User: How can a small protein grip a surface where exposed hydrophobic side chains lie between clusters of acidic ones? My target is an Imm33 domain-containing immunity protein from Bacillota, and the binder has 64 residues.

Target: MSEFNDFPNTMVITLKEILDGKKPVLYVSHDEEDGMWQFLDGSDELDTDNARIVTLEEILEIDGSLSSLWDLPIGWKAERVNKDTKWVRQENA

Starting binder: MKWYLILPGGPLEADSFRAALANVAAEFGKHDDVKERRIFEYEVVNELGNSWIVEAIFRRRRPQ

Structure prediction before any mutation:
């Protein structure tokens, strides 16, 4: 059984404000088209000025609770209201 | 709209900014054995001629 810890060098998309600790991760997707992961702040927009590429290890060090999403299937997303609420998973339309 | 990741061997075309980021990730992943946190800068241009610098940030891997 695989966990995120098995693939720490995986490249993922996130936002500058998340890396700077100014915004929490509230939206995670495991994208169907290319298998890429996105860790975003709850807006559904990927701002060209704020997009960053990091390793999975980097984003997990910012918020270790993200490791619970290791089994999020490709083509799915997970959202939460704030960093203290449970993730709600749904298929990405 | 078309987007292009600018590389020494020529641009990589993508159909969206999101797809261009996937190209950046693939190029960034070609770096091996990075021993310290580094920031790599990639130029991404759309078909209208607007360009951005995408930062790819590698955290140093713990030694074995």
């Amino acid at each position: 059984m695989s966990e995120f810890n098995d693939f720490p060098n995986t490249m993922v998309i996130t936002l500058k404000e998340i890396l700077d600790g100014k915004k929490p991760v509230l939206y995670v997707s495991h994208d169907e088209e290319d298998g890429m992961w996105q860790f975003l702040d709850g807006s559904d927009e990927l701002d060209t000025d704020n997009a960053r590429i990091v390793t999975l290890e980097e984003i997990l060090e910012i918020d270790g609770s993200l490791s619970s999403l290791w089994d999020l299937p490709i083509g799915w997303k997970a959202e939460r209201v704030n960093k203290d609420t449970k993730w709600v998973r749904q298929e990405n339309a | 709209m078309k987007w292009y990741l600018i590389l020494p061997g020529g641009p990589l075309e993508a159909d969206s900014f999101r797809a261009a980021l996937a190209n950046v990730a693939a190029e960034f992943g070609k770096h091996d054995d990075v021993k310290e946190r580094r920031i790599f800068e990639y130029e991404v241009v759309n078909e209208l001629g607007n360009s951005w610098i995408v930062e790819a940030i590698f955290r140093r891997r713990r030694p074995q």

Reply: It has to cover the greasy groups without stranding charges away from water or a partner. The structures and binding effects here all come from computed models of the complex, not from measurements.

User: Is binding enhanced in the Phe28→Ala/Gly29→Gln mutant of the binder?

Reply: Yes, predicted binding is greatly enhanced, and this becomes the baseline, the design that a new mutant builds on and is compared with. In the binder's helix, Ala28 keeps the phenylalanine's contact with target Met11 but gives up target Ile53. Where Gly29 only grazes target Met11, Gln29 rests against it and hydrogen-bonds to the target backbone at Asn9 and Met11. Those bonds plausibly help, though either substitution could contribute.

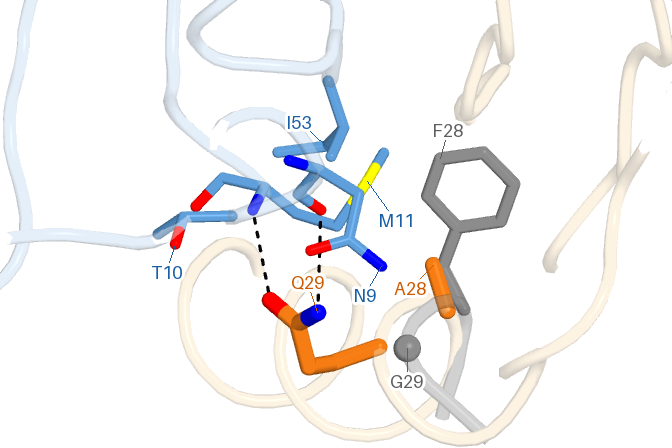
Phe28→Ala/Gly29→Gln, with old side chains gray, new ones orange, and target Asn9, Thr10, Met11 and Ile53 blue. These views use one predicted model apiece and draw its polar contacts as dashes; some don't hold up in repeat predictions, and the text doesn't count them.

User: Say whether Arg18→Glu/Arg59→Ile raises binding.

Reply: It doesn't; it sharply lowers predicted binding. Helix residue Arg18 forms salt bridges with target Asp31, Glu33 and Asp34, whereas Glu18 touches only target Leu46. In a binder loop, Ile59 still meets target Glu58 but lacks the arginine's bridges to Glu58 and Glu61. Both acidic patches lose a positive partner, which probably explains the drop.

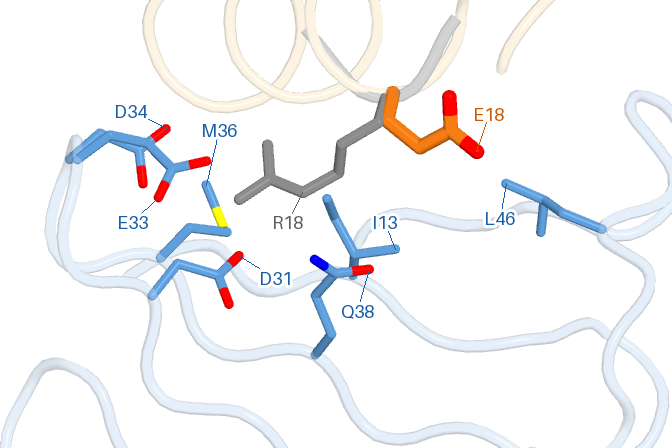
Arg18→Glu near target Asp31, Glu33, Asp34 and Leu46.

User: My colleague thinks Arg62→Met binds more poorly than the baseline. Is that true?

Reply: No, predicted binding is comparable, and the baseline stays. Loop residue Arg62 pairs with target Glu61, while methionine finds no lasting contact. Binder Arg59 also loses its bridge to that glutamate, suggesting that pairing with it adds little.

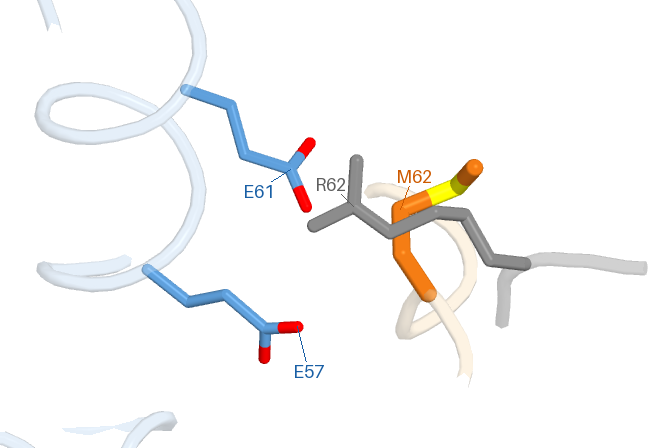
Arg62→Met near target Glu57 and Glu61.

User: True or false: Arg18→Tyr/Phe58→Trp makes a weaker binder.

Reply: True, it is predicted to be weaker. Tyr18 lies against target Gln38, Leu40 and Leu46 but forms none of the arginine's salt bridges. On the binder's fourth strand, Trp58 keeps the contacts with target Met11 and Thr55 and adds Asn9. The aromatic packing apparently cannot replace the lost charge pairing.

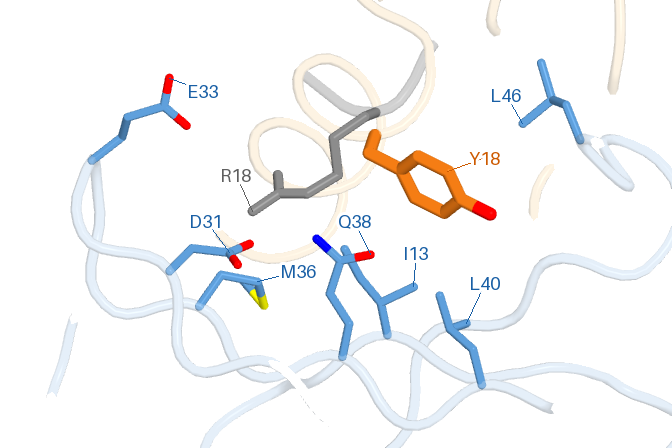
Arg18→Tyr among target Asp31, Glu33, Gln38, Leu40 and Leu46.

User: Gain, loss or no change from Arg60→Pro?

Reply: A predicted gain, and Pro60 joins the baseline. The loop arginine has no stable target partner, and proline only brushes target Asn9 and Glu57. Binder Ile57 gains contact with target Glu58, while Arg59 loses its bridge to target Glu61. These contacts hardly explain the gain; proline may stiffen the loop in a useful shape.

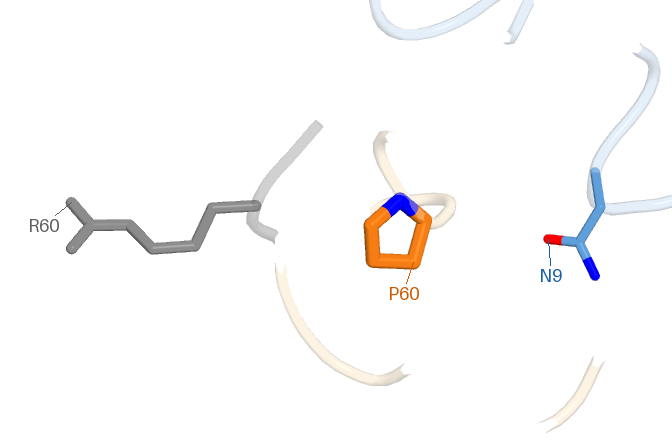
Arg60→Pro near target Asn9, with the old binder laid onto the new pose.

User: Does Arg18→His enhance binding?

Reply: No, predicted binding is diminished. Arginine bridges to target Asp31 and Asp34 while lying along Ile13, Met36 and Leu46. Histidine offers only a hydrogen bond to target Asp31, probably because it is shorter and mostly uncharged.

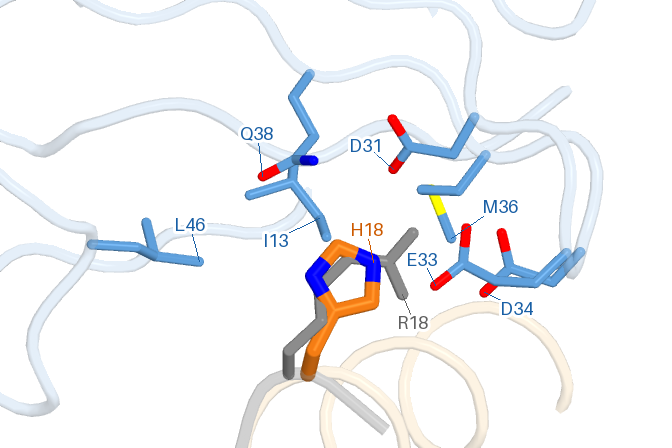
Arg18→His among target Ile13, Asp31, Asp34, Met36 and Leu46.

User: Say whether Leu21→Ala/Ala25→Asp raises binding.

Reply: It doesn't; expected binding falls steeply. In the baseline helix, Leu21 covers target Ile13, Ala51 and Ile53, and Ala25 sits on target Met11 and Ile53. The mutant cannot be placed reliably, so its contacts are unknown. Removing hydrophobic bulk while bringing a charge to this greasy patch is a likely cause.

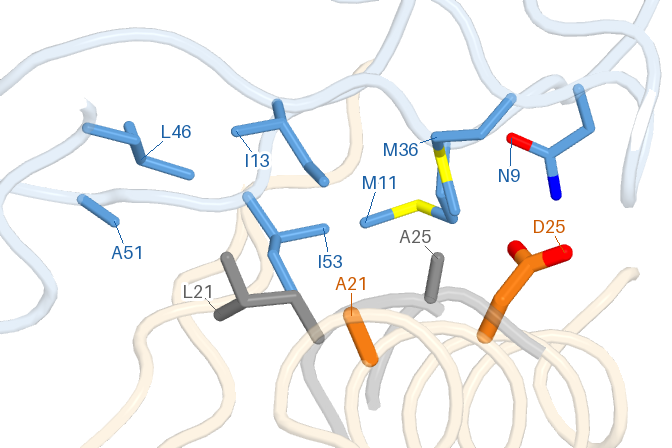
Leu21→Ala/Ala25→Asp with target Met11, Ile13, Ala51 and Ile53.

User: Is my colleague right that Arg37→Leu binds more poorly than the baseline?

Reply: Yes, the prediction agrees. Arg37 reaches from a loop to pair with target Glu58, whereas leucine makes no persistent contact. Binder Ile57 also loses its packing against target Val54 and its backbone hydrogen bond to Thr55, so the salt bridge may help seat that strand.

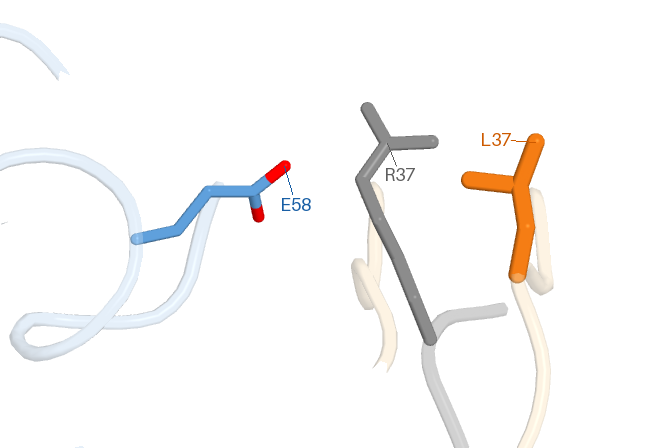
Arg37→Leu near target Glu58.

User: True or false: Arg59→Tyr weakens binding.

Reply: True, modelled binding weakens. Tyrosine touches target Glu58 and hydrogen-bonds to Glu61, but the arginine's salt bridge to target Glu58 and backbone hydrogen bond to Thr55 disappear. A neutral ring seems a poor replacement for a positive charge beside this acidic helix.

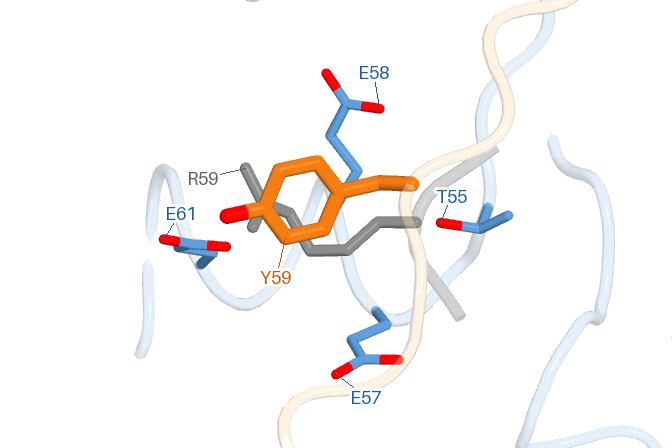
Arg59→Tyr beside target Thr55, Glu57, Glu58 and Glu61.

User: Gain, loss or no change from Ala28→Leu?

Reply: A predicted loss. Leucine contacts target Met11 just as alanine does, but binder Arg18 parts from target Ile13, and binder Leu21 from target Ala51. The extra bulk may nudge the helix out of position.

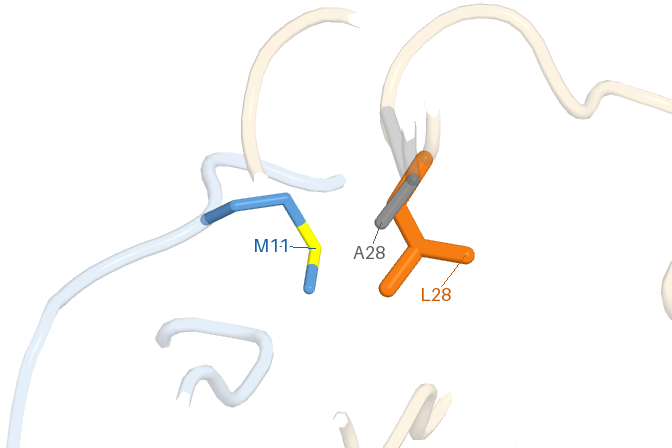
Ala28→Leu against target Met11.

User: Is binding enhanced by Phe17→Ile?

Reply: No, it is predicted to be diminished. The helix's Phe17 lies on target Thr48 and Ala51, while isoleucine meets target Asp47 instead, and neighbouring Arg18 loses target Ile13. A shorter, branched side chain probably cannot cover the surface that the flat ring does.

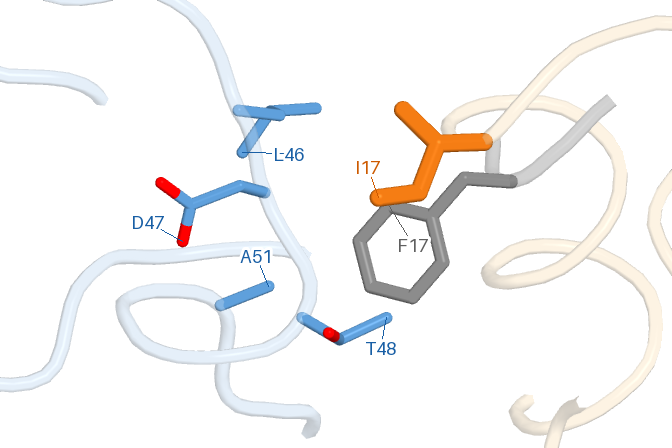
Phe17→Ile beside target Leu46, Asp47, Thr48 and Ala51.

User: Say whether Val54→Arg in the binder raises binding.

Reply: It doesn't; computed binding is far lower. This fourth-strand valine only skims target Ala51 and Ile53, but arginine puts a positive charge against target Arg52. Binder Trp52 shifts its contacts, losing its hydrogen bond to target Thr48, and Arg37 loses its bridge to target Glu58. Repulsion at a lightly engaged position seems to disturb the wider interface.

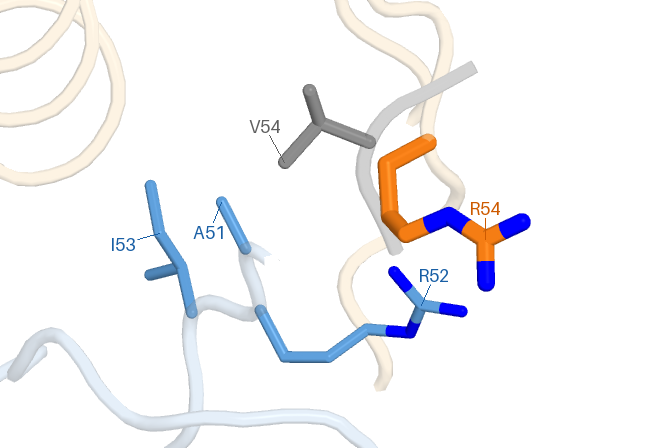
Binder Val54→Arg near target Ala51, Arg52 and Ile53.

User: My colleague expects Leu21→Phe/Glu55→Gln to bind more poorly than the baseline. Does it?

Reply: Yes, according to the prediction. Phe21 keeps target Ala51 and Ile53 but loses Ile13. On the fourth strand, Gln55 lacks the glutamate's salt bridge to target Arg52 and its backbone hydrogen bond with Ile53. Either poorer helix fit or looser strand pairing could be responsible.

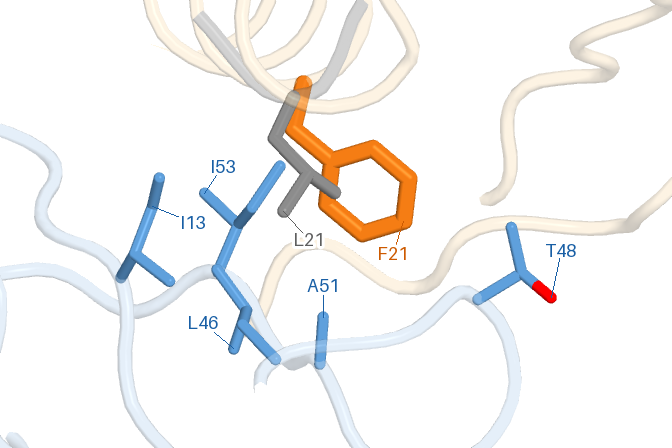
Leu21→Phe among target Ile13, Leu46, Ala51 and Ile53.

User: True or false: Ile57→Thr/Phe58→Met makes a weaker binder.

Reply: False, it is predicted to be stronger, and both substitutions enter the baseline. Thr57 keeps the backbone bond with target Ile53, but loses the one with Thr55 and the packing against target Val54 and Glu58. Met58 holds target Asn9 and Met11 while releasing Thr55. Binder Arg59, meanwhile, gains salt bridges to target Glu57 and Glu61. The substituted residues only lose contacts, so the benefit may come indirectly through that loop.

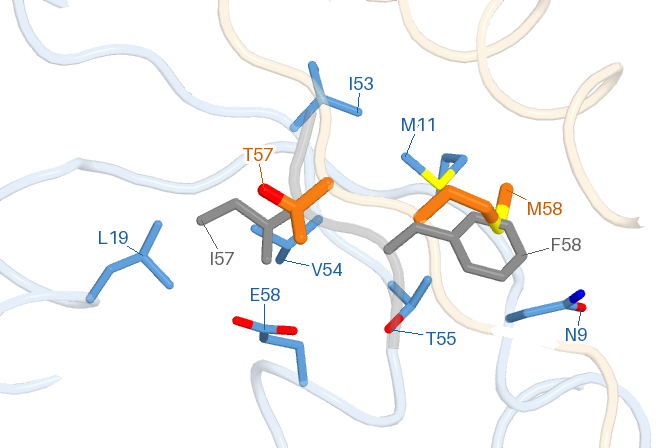
Ile57→Thr/Phe58→Met with target Asn9, Met11, Ile53, Val54, Thr55 and Glu58.

User: Gain, loss or no change from Val24→Ile/Lys35→Asp?

Reply: Essentially no predicted change, so neither is kept. Helix residue Val24 rests on target Ile53, which isoleucine only grazes. Loop position 35 has no regular target contact with either side chain, which may be why reversing its charge is tolerated.

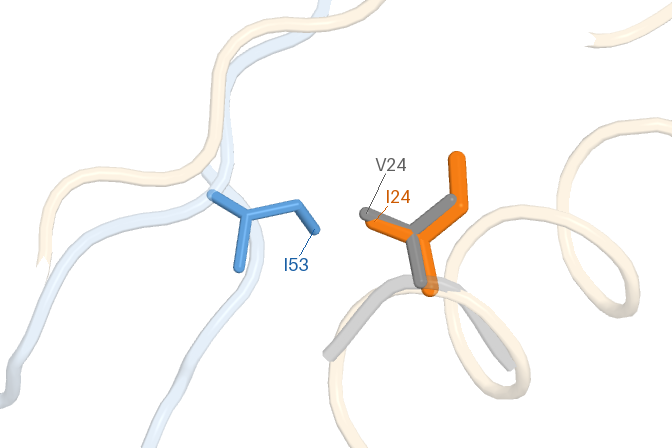
Val24→Ile beside target Ile53.

User: Does Ala28→Asp/Arg37→Glu enhance binding?

Reply: No, modelled binding is diminished. Asp28 still touches target Met11, but sets a charge against a nonpolar side chain. Glu37 turns the salt bridge with target Glu58 into a meeting of like charges. The bridges from binder Arg59 to target Glu58 and from binder Glu55 to target Arg52 also vanish. Both new acids may contribute.

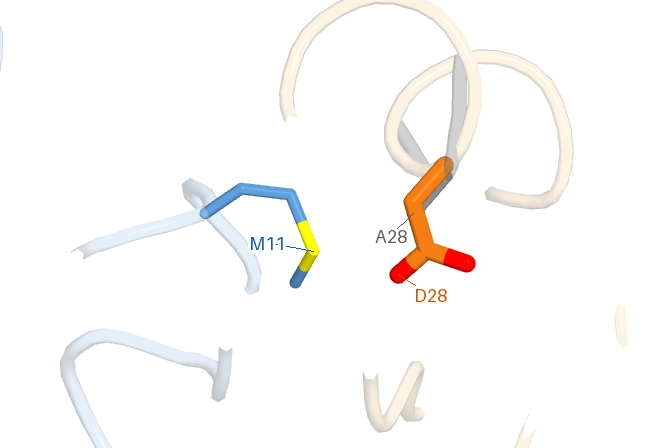
Ala28→Asp against target Met11.

User: Say whether Ala25→Ile/Thr57→Tyr raises binding.

Reply: It doesn't; predicted binding is flat, and the baseline stands. Ile25 extends alanine's contact with target Ile53 to Met11, Val12, Ile13 and Met36. Tyr57 keeps the backbone bond and adds packing against target Leu19, Arg52 and Val54. However, binder Leu21 loses target Ala51 and Ile53, so the new packing may merely displace the old.

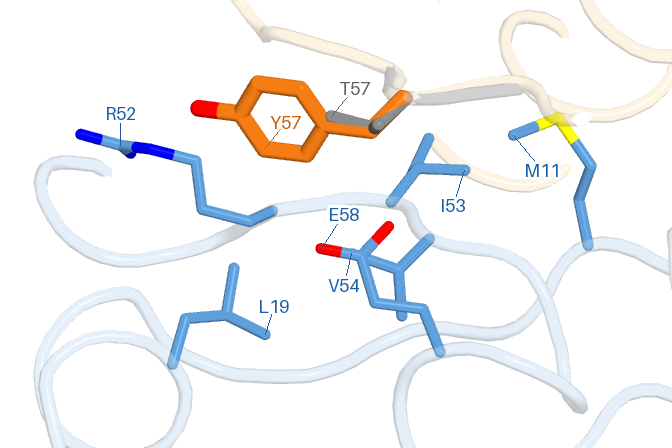
Thr57→Tyr near target Leu19, Arg52, Ile53 and Val54.

User: Is it true, as my colleague suspects, that Ala28→Trp/Glu55→Leu binds more poorly?

Reply: Yes, far more poorly in the prediction. Leu55 keeps the backbone bond with target Ile53 but cannot form the salt bridge to Arg52. Trp28 still contacts only target Met11, while binder Gln29 loses its hydrogen bond to target Asn9 and Ala25 leaves target Ile53. Crowding under the helix probably compounds the lost charge pair.

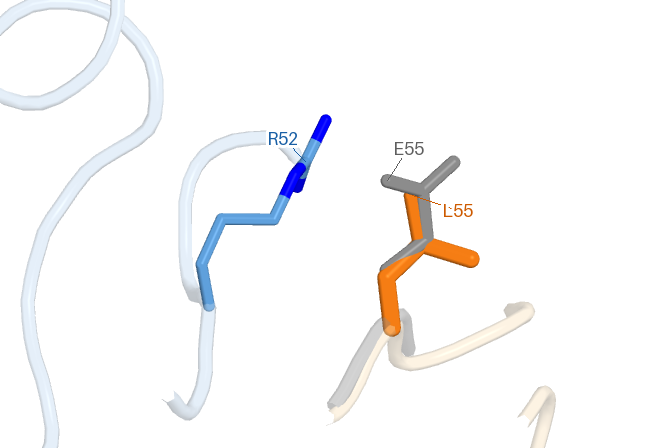
Glu55→Leu beside target Arg52.

User: Which design comes out best overall?

Reply: The one carrying Phe28→Ala/Gly29→Gln/Ile57→Thr/Phe58→Met/Arg60→Pro. It is predicted to bind far better than the start, with a confidently modelled interface.

Its sequence: MKWYLILPGGPLEADSFRAALANVAAEAQKHDDVKERRIFEYEVVNELGNSWIVEATMRPRRPQ

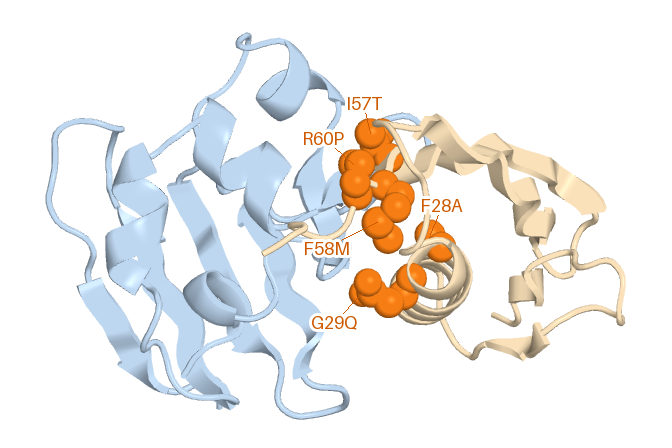
The final complex, with the target pale blue, the binder pale orange, and side chains that differ from the start as orange spheres.

User: What does this target want from a binder?

Reply: The predictions favor a nonpolar helix face, with aromatic Phe17, aliphatic Leu21 and a small residue at 28, over target Met11, Ile13, Leu46, Ala51 and Ile53. Alongside it, binder Gln29 hydrogen-bonds to the target backbone, and strand positions 55 and 57 pair with the backbone of target Ile53. Binder Thr57 and Met58 are favored as a pair, as is proline at 60.

Around that core, they favor complementary charges: binder Arg18 for target Asp31, Glu33 and Asp34, binder Arg37 and Arg59 for the acidic helix around target Glu58, and probably binder Glu55 for target Arg52. They disfavor replacing those arginines, adding bulk at 28 or placing a positive charge at binder position 54, and acids facing the hydrophobic patch look unfavorable too. Extra contacts alone do not ensure better predicted binding.